Engineer: Which surface of the bacterial XisI protein does this nanobody cover?

The target sequence is: MEKIVTCYQTCIKRVLSAYQELNTEWSKVELIFDDEHRHYMAYRVGWFKHKRIHFCLVHIDICDDMVIIQANNTEDLIDENLITQGIPSDKICLGLLPPDVRKSVGWANQTG

The starting nanobody is: ELQLVESGGGLVQAGGSLTVSCAASGFTIRNSYMGWSRQAPGKERELVAMIKIRGTISYADTVEGRFTISRDNAKNTLYLQMNSLKPEDTAMYYCVAIAKVRIGFGLQQAPYWGQGTQVTVSG

Structure prediction before any mutation:
């Protein structure tokens, strides 16, 4: 369990760190890695003239031995990027459906 | 703007077949996770089939082998072919999309649901 979780954390950080290169003249990408509570996020933050730029690009959690994509507001296929880094496809689920709804399709049983 | 409109529901005898469809507008189903859920009277909504962006398909155990999900990207339409129908399949069937919509300076991925189409299996 713990070794698998550390492996997932490394893979997630690699995927999210690629977004650091997406800074623009008016915005930057901020990475938020919380290993203790297993939350991993990338946010775009900035200003275009007087208009606020602030939104989540990606939010990934680890719950038990599952990787949950809570948000993917990018053009990329984050689940595919995680698979390329070594996370098994059956260990990745989308957090955009209620847990009870997705249980019936064999996407892992998890609380979050 | 974003809409999912189900159709094709109706009354069918046990052992029969029926295809329901979901016409999508305001987004491209090719770039979305698409699925079908159902809710029977007195029961919680359950996902019965899902197709991922790259085409991987998953089914609930209760429908595997009997139901087939498919999509027509050119028509922007999702289908559920239901064979060997049982009275237990009686439910309101809902299309669901996990789609990306452009909002302001970025995208937002969120779940979207249709209004549903009723399937009633008698006998």

Analyst: It covers a hydrophobic patch at target Leu94, Leu96 and Leu97, a largely polar, acidic stretch from Asn72 to Glu80, and a helix carrying Val101, Ser104 and Val105. Numbering is sequential along each chain, with no antibody scheme. All the structures and outcomes here are computed predictions about the interface, not measurements. Each design is built on the reference, the best so far, and its substitutions carry forward only if it becomes the new reference.

Engineer: Describe how the Gly106His and Gln109Glu variant binds compared with the starting nanobody.

Analyst: It is predicted to bind about as well, so the start remains the reference. In CDR3, His106 rests against target Phe55, which glycine only grazes. Glu109 keeps the glutamine's contacts with target Asn72, Asn73 and Leu96, except for a hydrogen bond to the Asn72 backbone. The gain and loss may cancel.

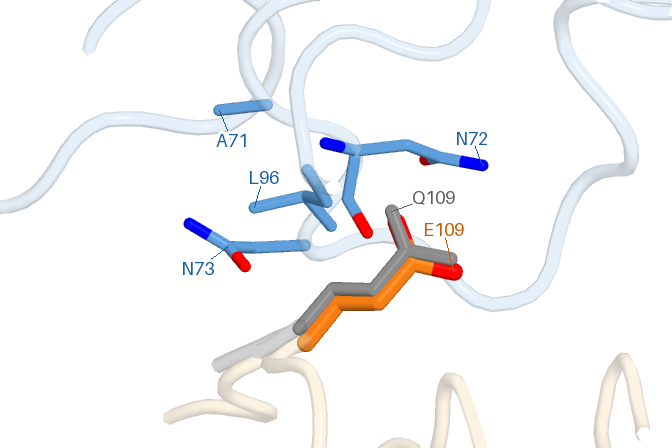
Gln109Glu beside target Asn72, Asn73 and Leu96, with the old side chain gray, the new one orange and target residues blue. Throughout, dashed lines are the polar contacts of just the one model drawn; only those that persist from model to model count as bonds in the text.

Engineer: Is complex formation favoured or disfavoured by Phe105Val, Leu107Pro and Pro111Val?

Analyst: Disfavoured, in the prediction. In the reference's CDR3, Phe105 lies against target Phe48, Lys51 and Ile53, Leu107 against target Asn73 to Glu75, and Pro111 against target Leu96. The variant cannot be placed reliably, so its contacts are unknown. Moving a proline could reshape the loop.

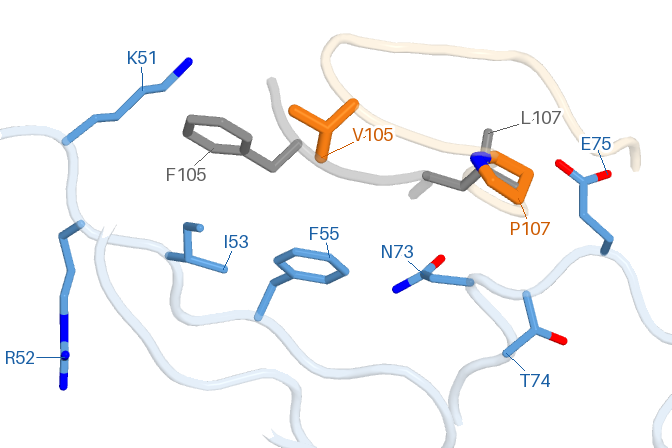
Leu107Pro and Phe105Val with target Lys51, Ile53 and Asn73 to Glu75.

Engineer: Any binding penalty from Tyr59Phe and Val96Leu?

Analyst: None predicted, and no bonus either. Binder position 59 stays peripheral in CDR2. The longer Leu96, at the base of CDR3, reaches target Leu97, while binder Ala60 loses touch with target Ser104.

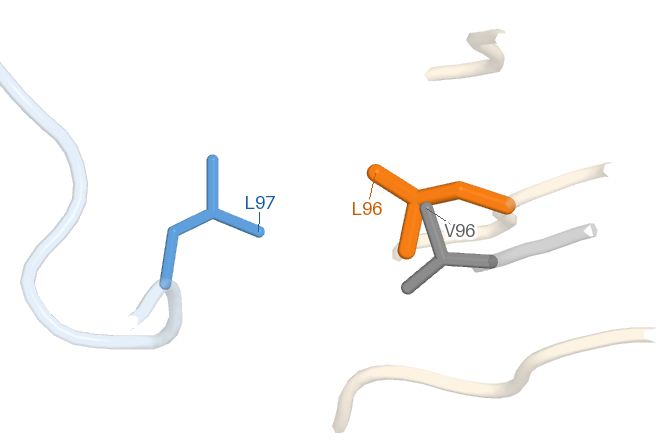
Val96Leu beside target Leu97.

Engineer: Tell me whether Lys52Asp with Gln109Glu improves affinity.

Analyst: No, predicted affinity drops. Lys52 in CDR2 sits just within reach of target Asp79, whereas aspartate makes no lasting contact and may be repelled. Binder Glu109 again lacks the hydrogen bond to target Asn72, so either substitution could contribute.

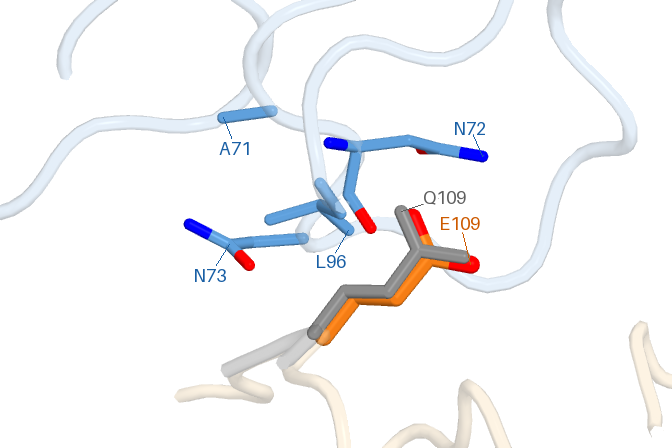
Gln109Glu with target Ala71, Asn72, Asn73 and Leu96.

Engineer: Do Ser58Phe, Gln108Tyr and Gln109Glu strengthen binding?

Analyst: Yes, modelled binding strengthens, and this becomes the reference. The new side chains explain little: Phe58 in CDR2 only brushes target Trp107, Tyr108 in CDR3 stays marginal to target Asn73, and binder Glu109 behaves as before. Elsewhere, binder Lys52 gains a salt bridge to target Asp79, and binder Arg45 meets target Val101, so the benefit may be indirect.

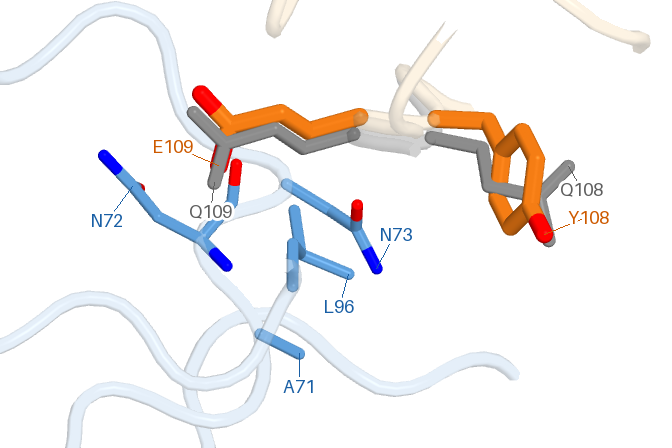
Gln109Glu and Gln108Tyr with target Asn72, Asn73 and Leu96.

Engineer: How does the Ile53Pro and Tyr108Arg variant compare?

Analyst: It is predicted to bind more tightly and becomes the reference. Pro53 in CDR2 lies against target Leu77 as isoleucine does, and binder position 108 still only skims target Asn73. The contacts don't explain the gain. Proline may stiffen its loop, or arginine may suit the acidic surface.

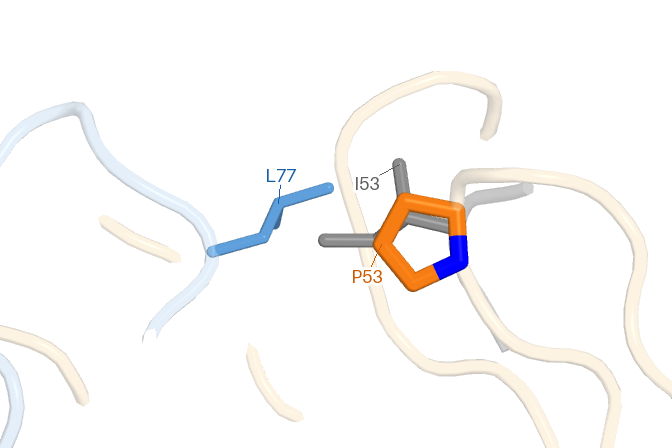
Ile53Pro beside target Leu77.

Engineer: Do Lys52Val, Leu107Gln and Ala110Val favour or disfavour the complex?

Analyst: They strongly disfavour it in the model. In this reference, binder Lys52 forms salt bridges with target Asp79 and Glu80, which valine cannot do. Binder Gln107 trades leucine's packing along target Asn73 to Glu75 for a hydrogen bond to the Thr74 backbone, and binder Val110 loses alanine's faint contact with target Leu96. Lost charge pairing and lost packing are both plausible causes.

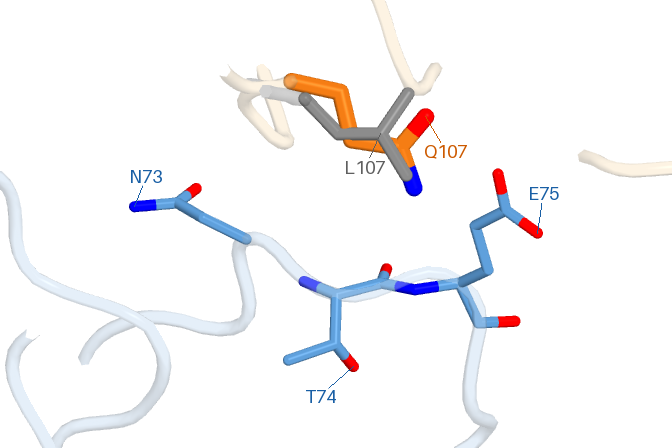
Leu107Gln with target Asn73, Thr74 and Glu75.

Engineer: Any penalty from Lys52Asp, Ile57Leu and Phe58Thr?

Analyst: Yes, a large predicted penalty. All lie in CDR2. Asp52 gives up the salt bridges and brings negative charge toward target Asp79 and Glu80. Binder Phe58 now covers target Val105, Gly106, Asn109 and Gln110, of which threonine keeps only Val105. Binder position 57 stays peripheral. The charge reversal is a likely cause, though it isn't isolated.

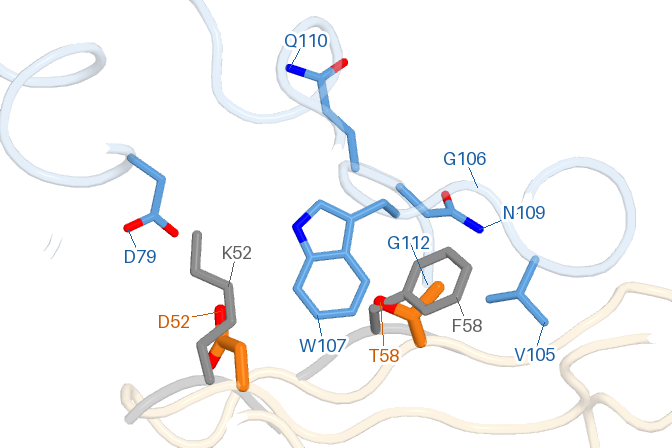
Phe58Thr and Lys52Asp with target Asp79, Val105, Gly106, Asn109 and Gln110.

Engineer: Tell me whether Glu109Gln with Ala110Gly improves affinity.

Analyst: No, computed affinity drops. Binder Gln109 makes the same contacts as glutamate, and binder Gly110 loses only a light touch on target Leu96. That explains little, although glycine could make CDR3 more flexible and costlier to order.

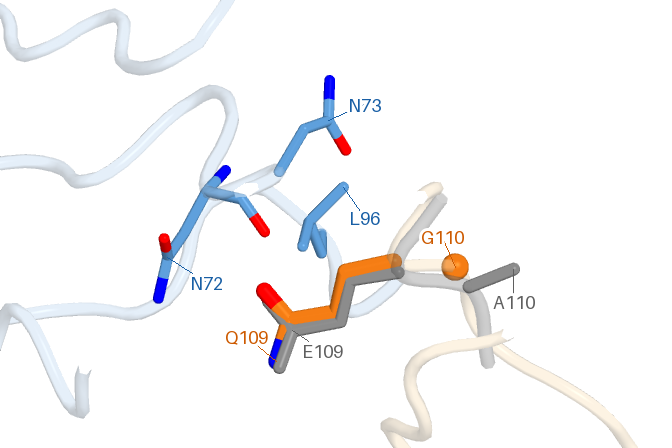
Glu109Gln and Ala110Gly with target Asn72, Asn73 and Leu96.

Engineer: Do Ile98Tyr and Leu107Val strengthen binding?

Analyst: No, predicted binding gets much weaker, with no dependable structure for the complex. In the reference, Ile98 of CDR3 nestles against target Leu94, Leu96 and Leu97, where a larger, more polar tyrosine may fit badly. Valine at binder position 107 may also be too short to follow target Asn73 to Glu75.

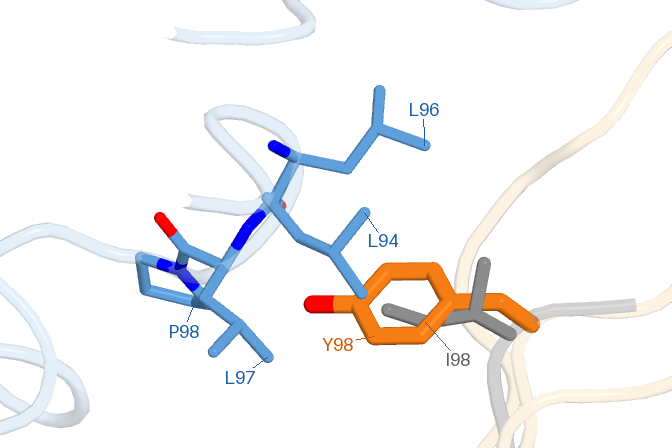
Ile98Tyr with target Leu94, Leu96, Leu97 and Pro98.

Engineer: Describe how the Tyr33Arg and Glu109Asp variant binds.

Analyst: Far more weakly than the reference, by prediction, and its placement is uncertain. Tyr33 in CDR1 normally hydrogen-bonds to target Asp79 and leans on target Leu94, a dual role arginine may not fill. The shorter binder Asp109 might also lose glutamate's reach to target Asn72 and Leu96.

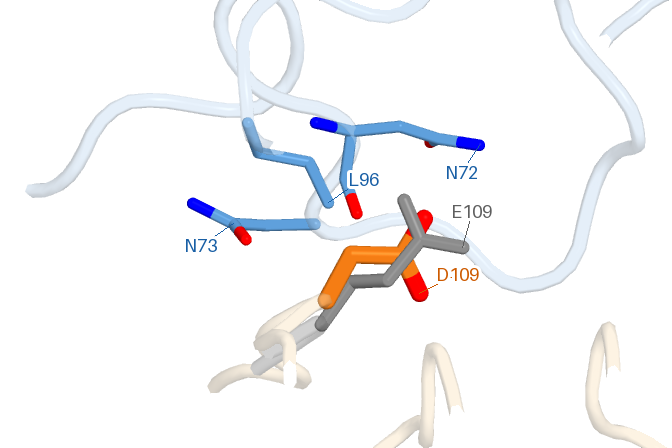
Glu109Asp with target Asn72, Asn73 and Leu96.

Engineer: Is complex formation favoured or disfavoured by Tyr59Phe and Pro111Gln?

Analyst: Neither; predicted formation is about the same. Binder Gln111 replaces proline's packing against target Leu96 with a hydrogen bond to its backbone and contact with target Pro98, perhaps an even trade. Binder Phe59 has no stable contact, but tyrosine has little to lose there.

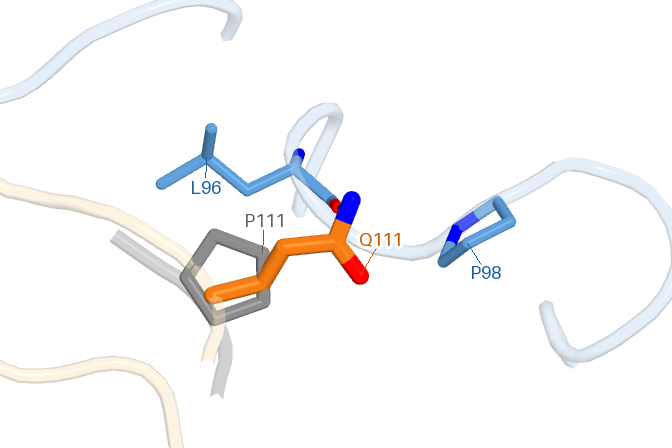
Pro111Gln with target Leu96 and Pro98.

Engineer: Any penalty from Thr56Asn and Phe58Tyr?

Analyst: None expected, and no bonus. In CDR2, Asn56 hydrogen-bonds to target Asn109, whereas threonine only grazes target Gln110. Binder Tyr58 keeps target Val105 and adds Trp107, but leaves Gly106, Asn109 and Gln110. This edge of the interface appears to accept different arrangements.

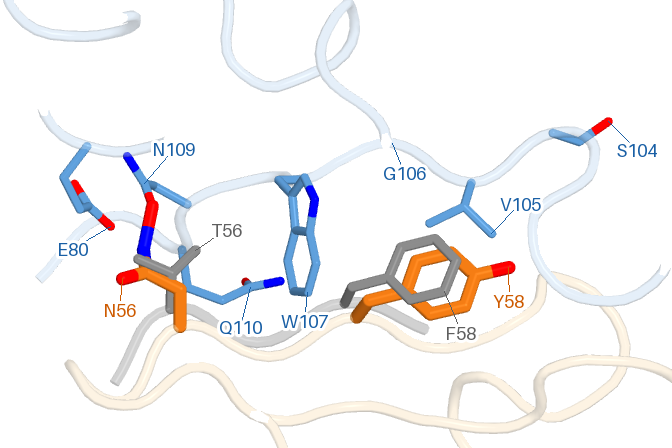
Phe58Tyr and Thr56Asn with target Val105, Trp107, Asn109 and Gln110.

Engineer: Tell me whether Thr56Ile, Lys100His and Glu109Asp improve affinity.

Analyst: No, predicted affinity falls sharply, and no trustworthy arrangement emerges. In the reference, Lys100 of CDR3 hydrogen-bonds to the backbone of target Thr74 and Asp76, which histidine may not reach, while binder Thr56 is marginal. Glu109Asp also accompanies the steep drop with Tyr33Arg, making it suspect without proving it responsible.

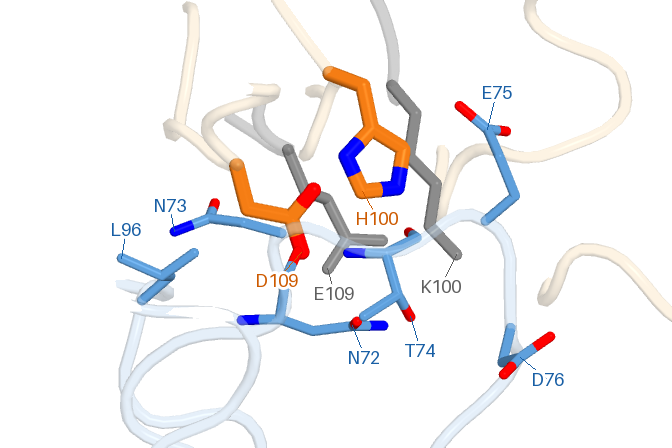
Glu109Asp and Lys100His with target Asn72 to Asp76 and Leu96.

Engineer: Do Pro53Met and Arg108Leu strengthen binding?

Analyst: No, modelled binding gets much weaker. Binder Met53 still meets target Leu77, and binder Leu108 stays marginal to target Asn73. Neighbours shift, though: binder Lys52 loses its salt bridge to target Glu80, while binder Arg54 gains one there and leaves target Leu77. An altered CDR2 shape or the lost positive charge could be responsible.

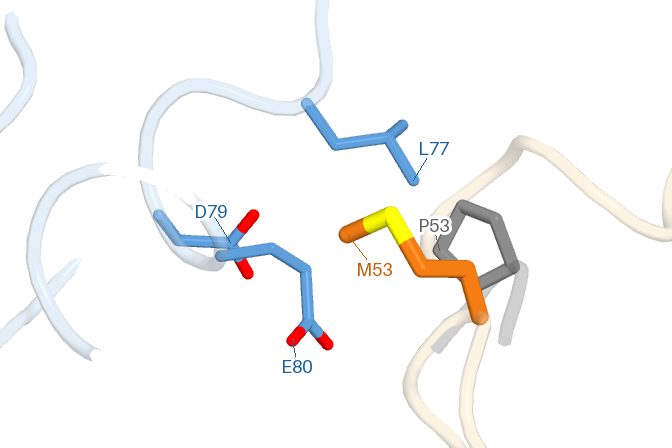
Pro53Met with target Leu77, Asp79 and Glu80.

Engineer: How does the Arg54Lys and Phe58Thr variant compare?

Analyst: It is predicted to bind much as the reference does. Binder Lys54 keeps arginine's contacts with target Leu77 and Glu80, and binder Thr58 again holds only target Val105. This suggests threonine is not the main trouble in the earlier Lys52Asp combination. Binder Lys52 loses its bridge to target Glu80 here too, so that bridge seems dispensable.

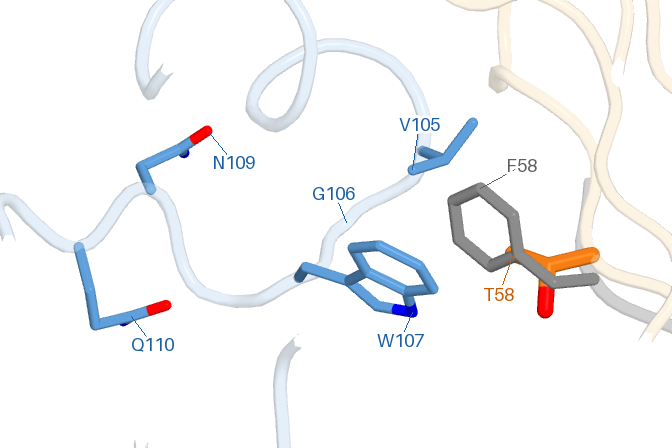
Phe58Thr with target Val105, Gly106, Asn109 and Gln110.

Engineer: Do Arg54Lys, Phe58Trp and Gly106Phe favour or disfavour the complex?

Analyst: Neither, according to the prediction. Binder Lys54 again stands in for arginine, and binder Trp58 shifts onto target Lys103 and Trp107. Binder Phe106 covers target Ile53 and Phe55, but its neighbour Phe105 comes off that isoleucine, so the added bulk may mostly redistribute contact.

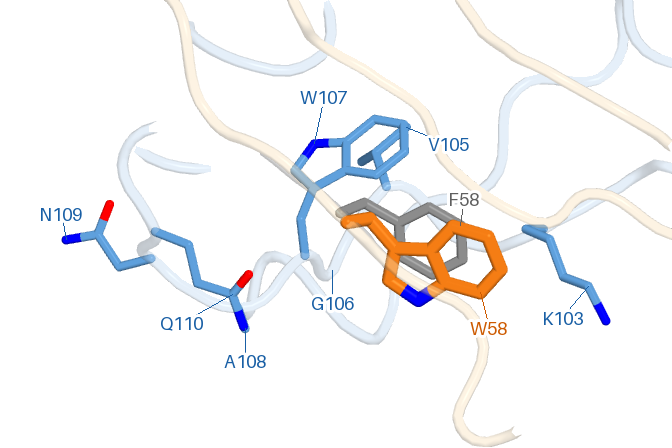
Phe58Trp with target Lys103, Val105 and Trp107.

Engineer: Any penalty from Tyr33Asp and Tyr59Trp?

Analyst: Yes, a predicted penalty. Binder Asp33 still touches target Leu94 but loses the hydrogen bond and packing with target Asp79, whose charge may repel it. Binder Trp59 finds no lasting contact. Since that position is peripheral, losing Tyr33 seems the likelier cause.

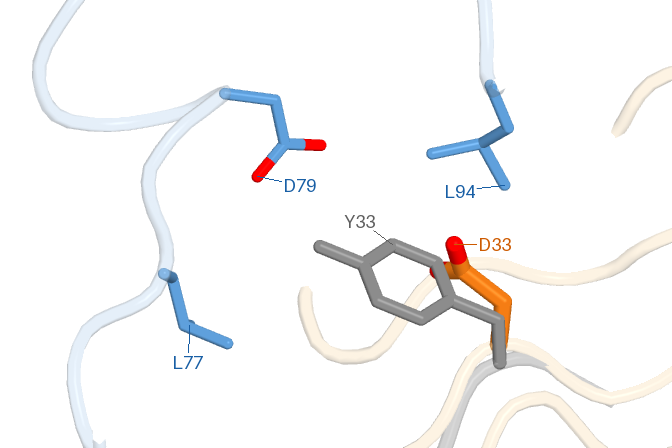
Tyr33Asp with target Leu77, Asp79 and Leu94.

Engineer: Tell me whether Ser32Ala with Gly106His improves affinity.

Analyst: Yes, predicted affinity improves, making this the reference. Binder His106 settles against target Phe55, which glycine hardly reaches, while position 32 in CDR1 has no stable contact before or after. Gly106His gives no gain in its earlier pairing with Gln109Glu, so alanine or the changed background may matter.

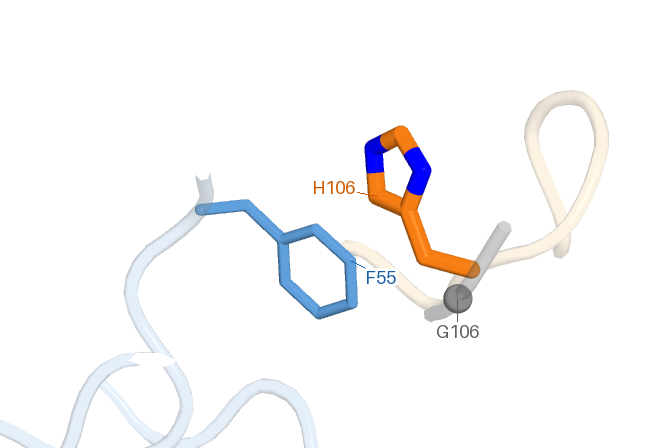
Gly106His beside target Phe55.

Engineer: Which design is best overall?

Analyst: That last one, which is predicted to bind far better than the start and has a confidently modelled interface. It carries Ser32Ala, Ile53Pro, Ser58Phe, Gly106His, Gln108Arg and Gln109Glu.

Its sequence is: ELQLVESGGGLVQAGGSLTVSCAASGFTIRNAYMGWSRQAPGKERELVAMIKPRGTIFYADTVEGRFTISRDNAKNTLYLQMNSLKPEDTAMYYCVAIAKVRIGFHLREAPYWGQGTQVTVSG

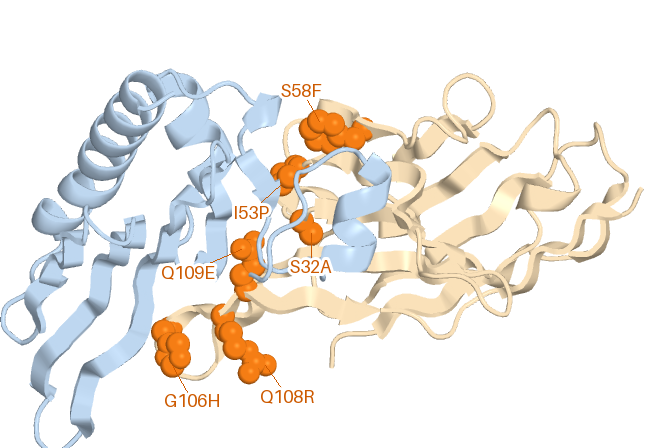
The whole final complex, with the target pale blue, the binder pale orange and side chains that differ from the start as orange spheres.

Engineer: What does this target want from a binder?

Analyst: The predictions favour an aliphatic side chain on its leucine patch, supplied by binder Ile98, and positive charges and hydrogen-bond donors along its acidic stretch. Binder Lys52 and Tyr33 engage target Asp79, binder Arg102 pairs with target Glu75, and binder Lys100 holds the nearby backbone. They also favour close packing from binder Pro53 on target Leu77, binder Leu107 on target Thr74 and Glu75, binder Glu109 on target Asn72 and Leu96, and possibly binder His106 on target Phe55.

Binder position 54 accepts lysine, 58 accepts varied side chains, and 111 accepts glutamine. The predictions argue against acidic residues at binder positions 33 and 52, and against designs that enlarge Ile98, shorten Lys100 or Glu109, replace Leu107, or give up Pro53 and Arg108 together. Every design changes several residues at once, so each single-position preference remains an inference.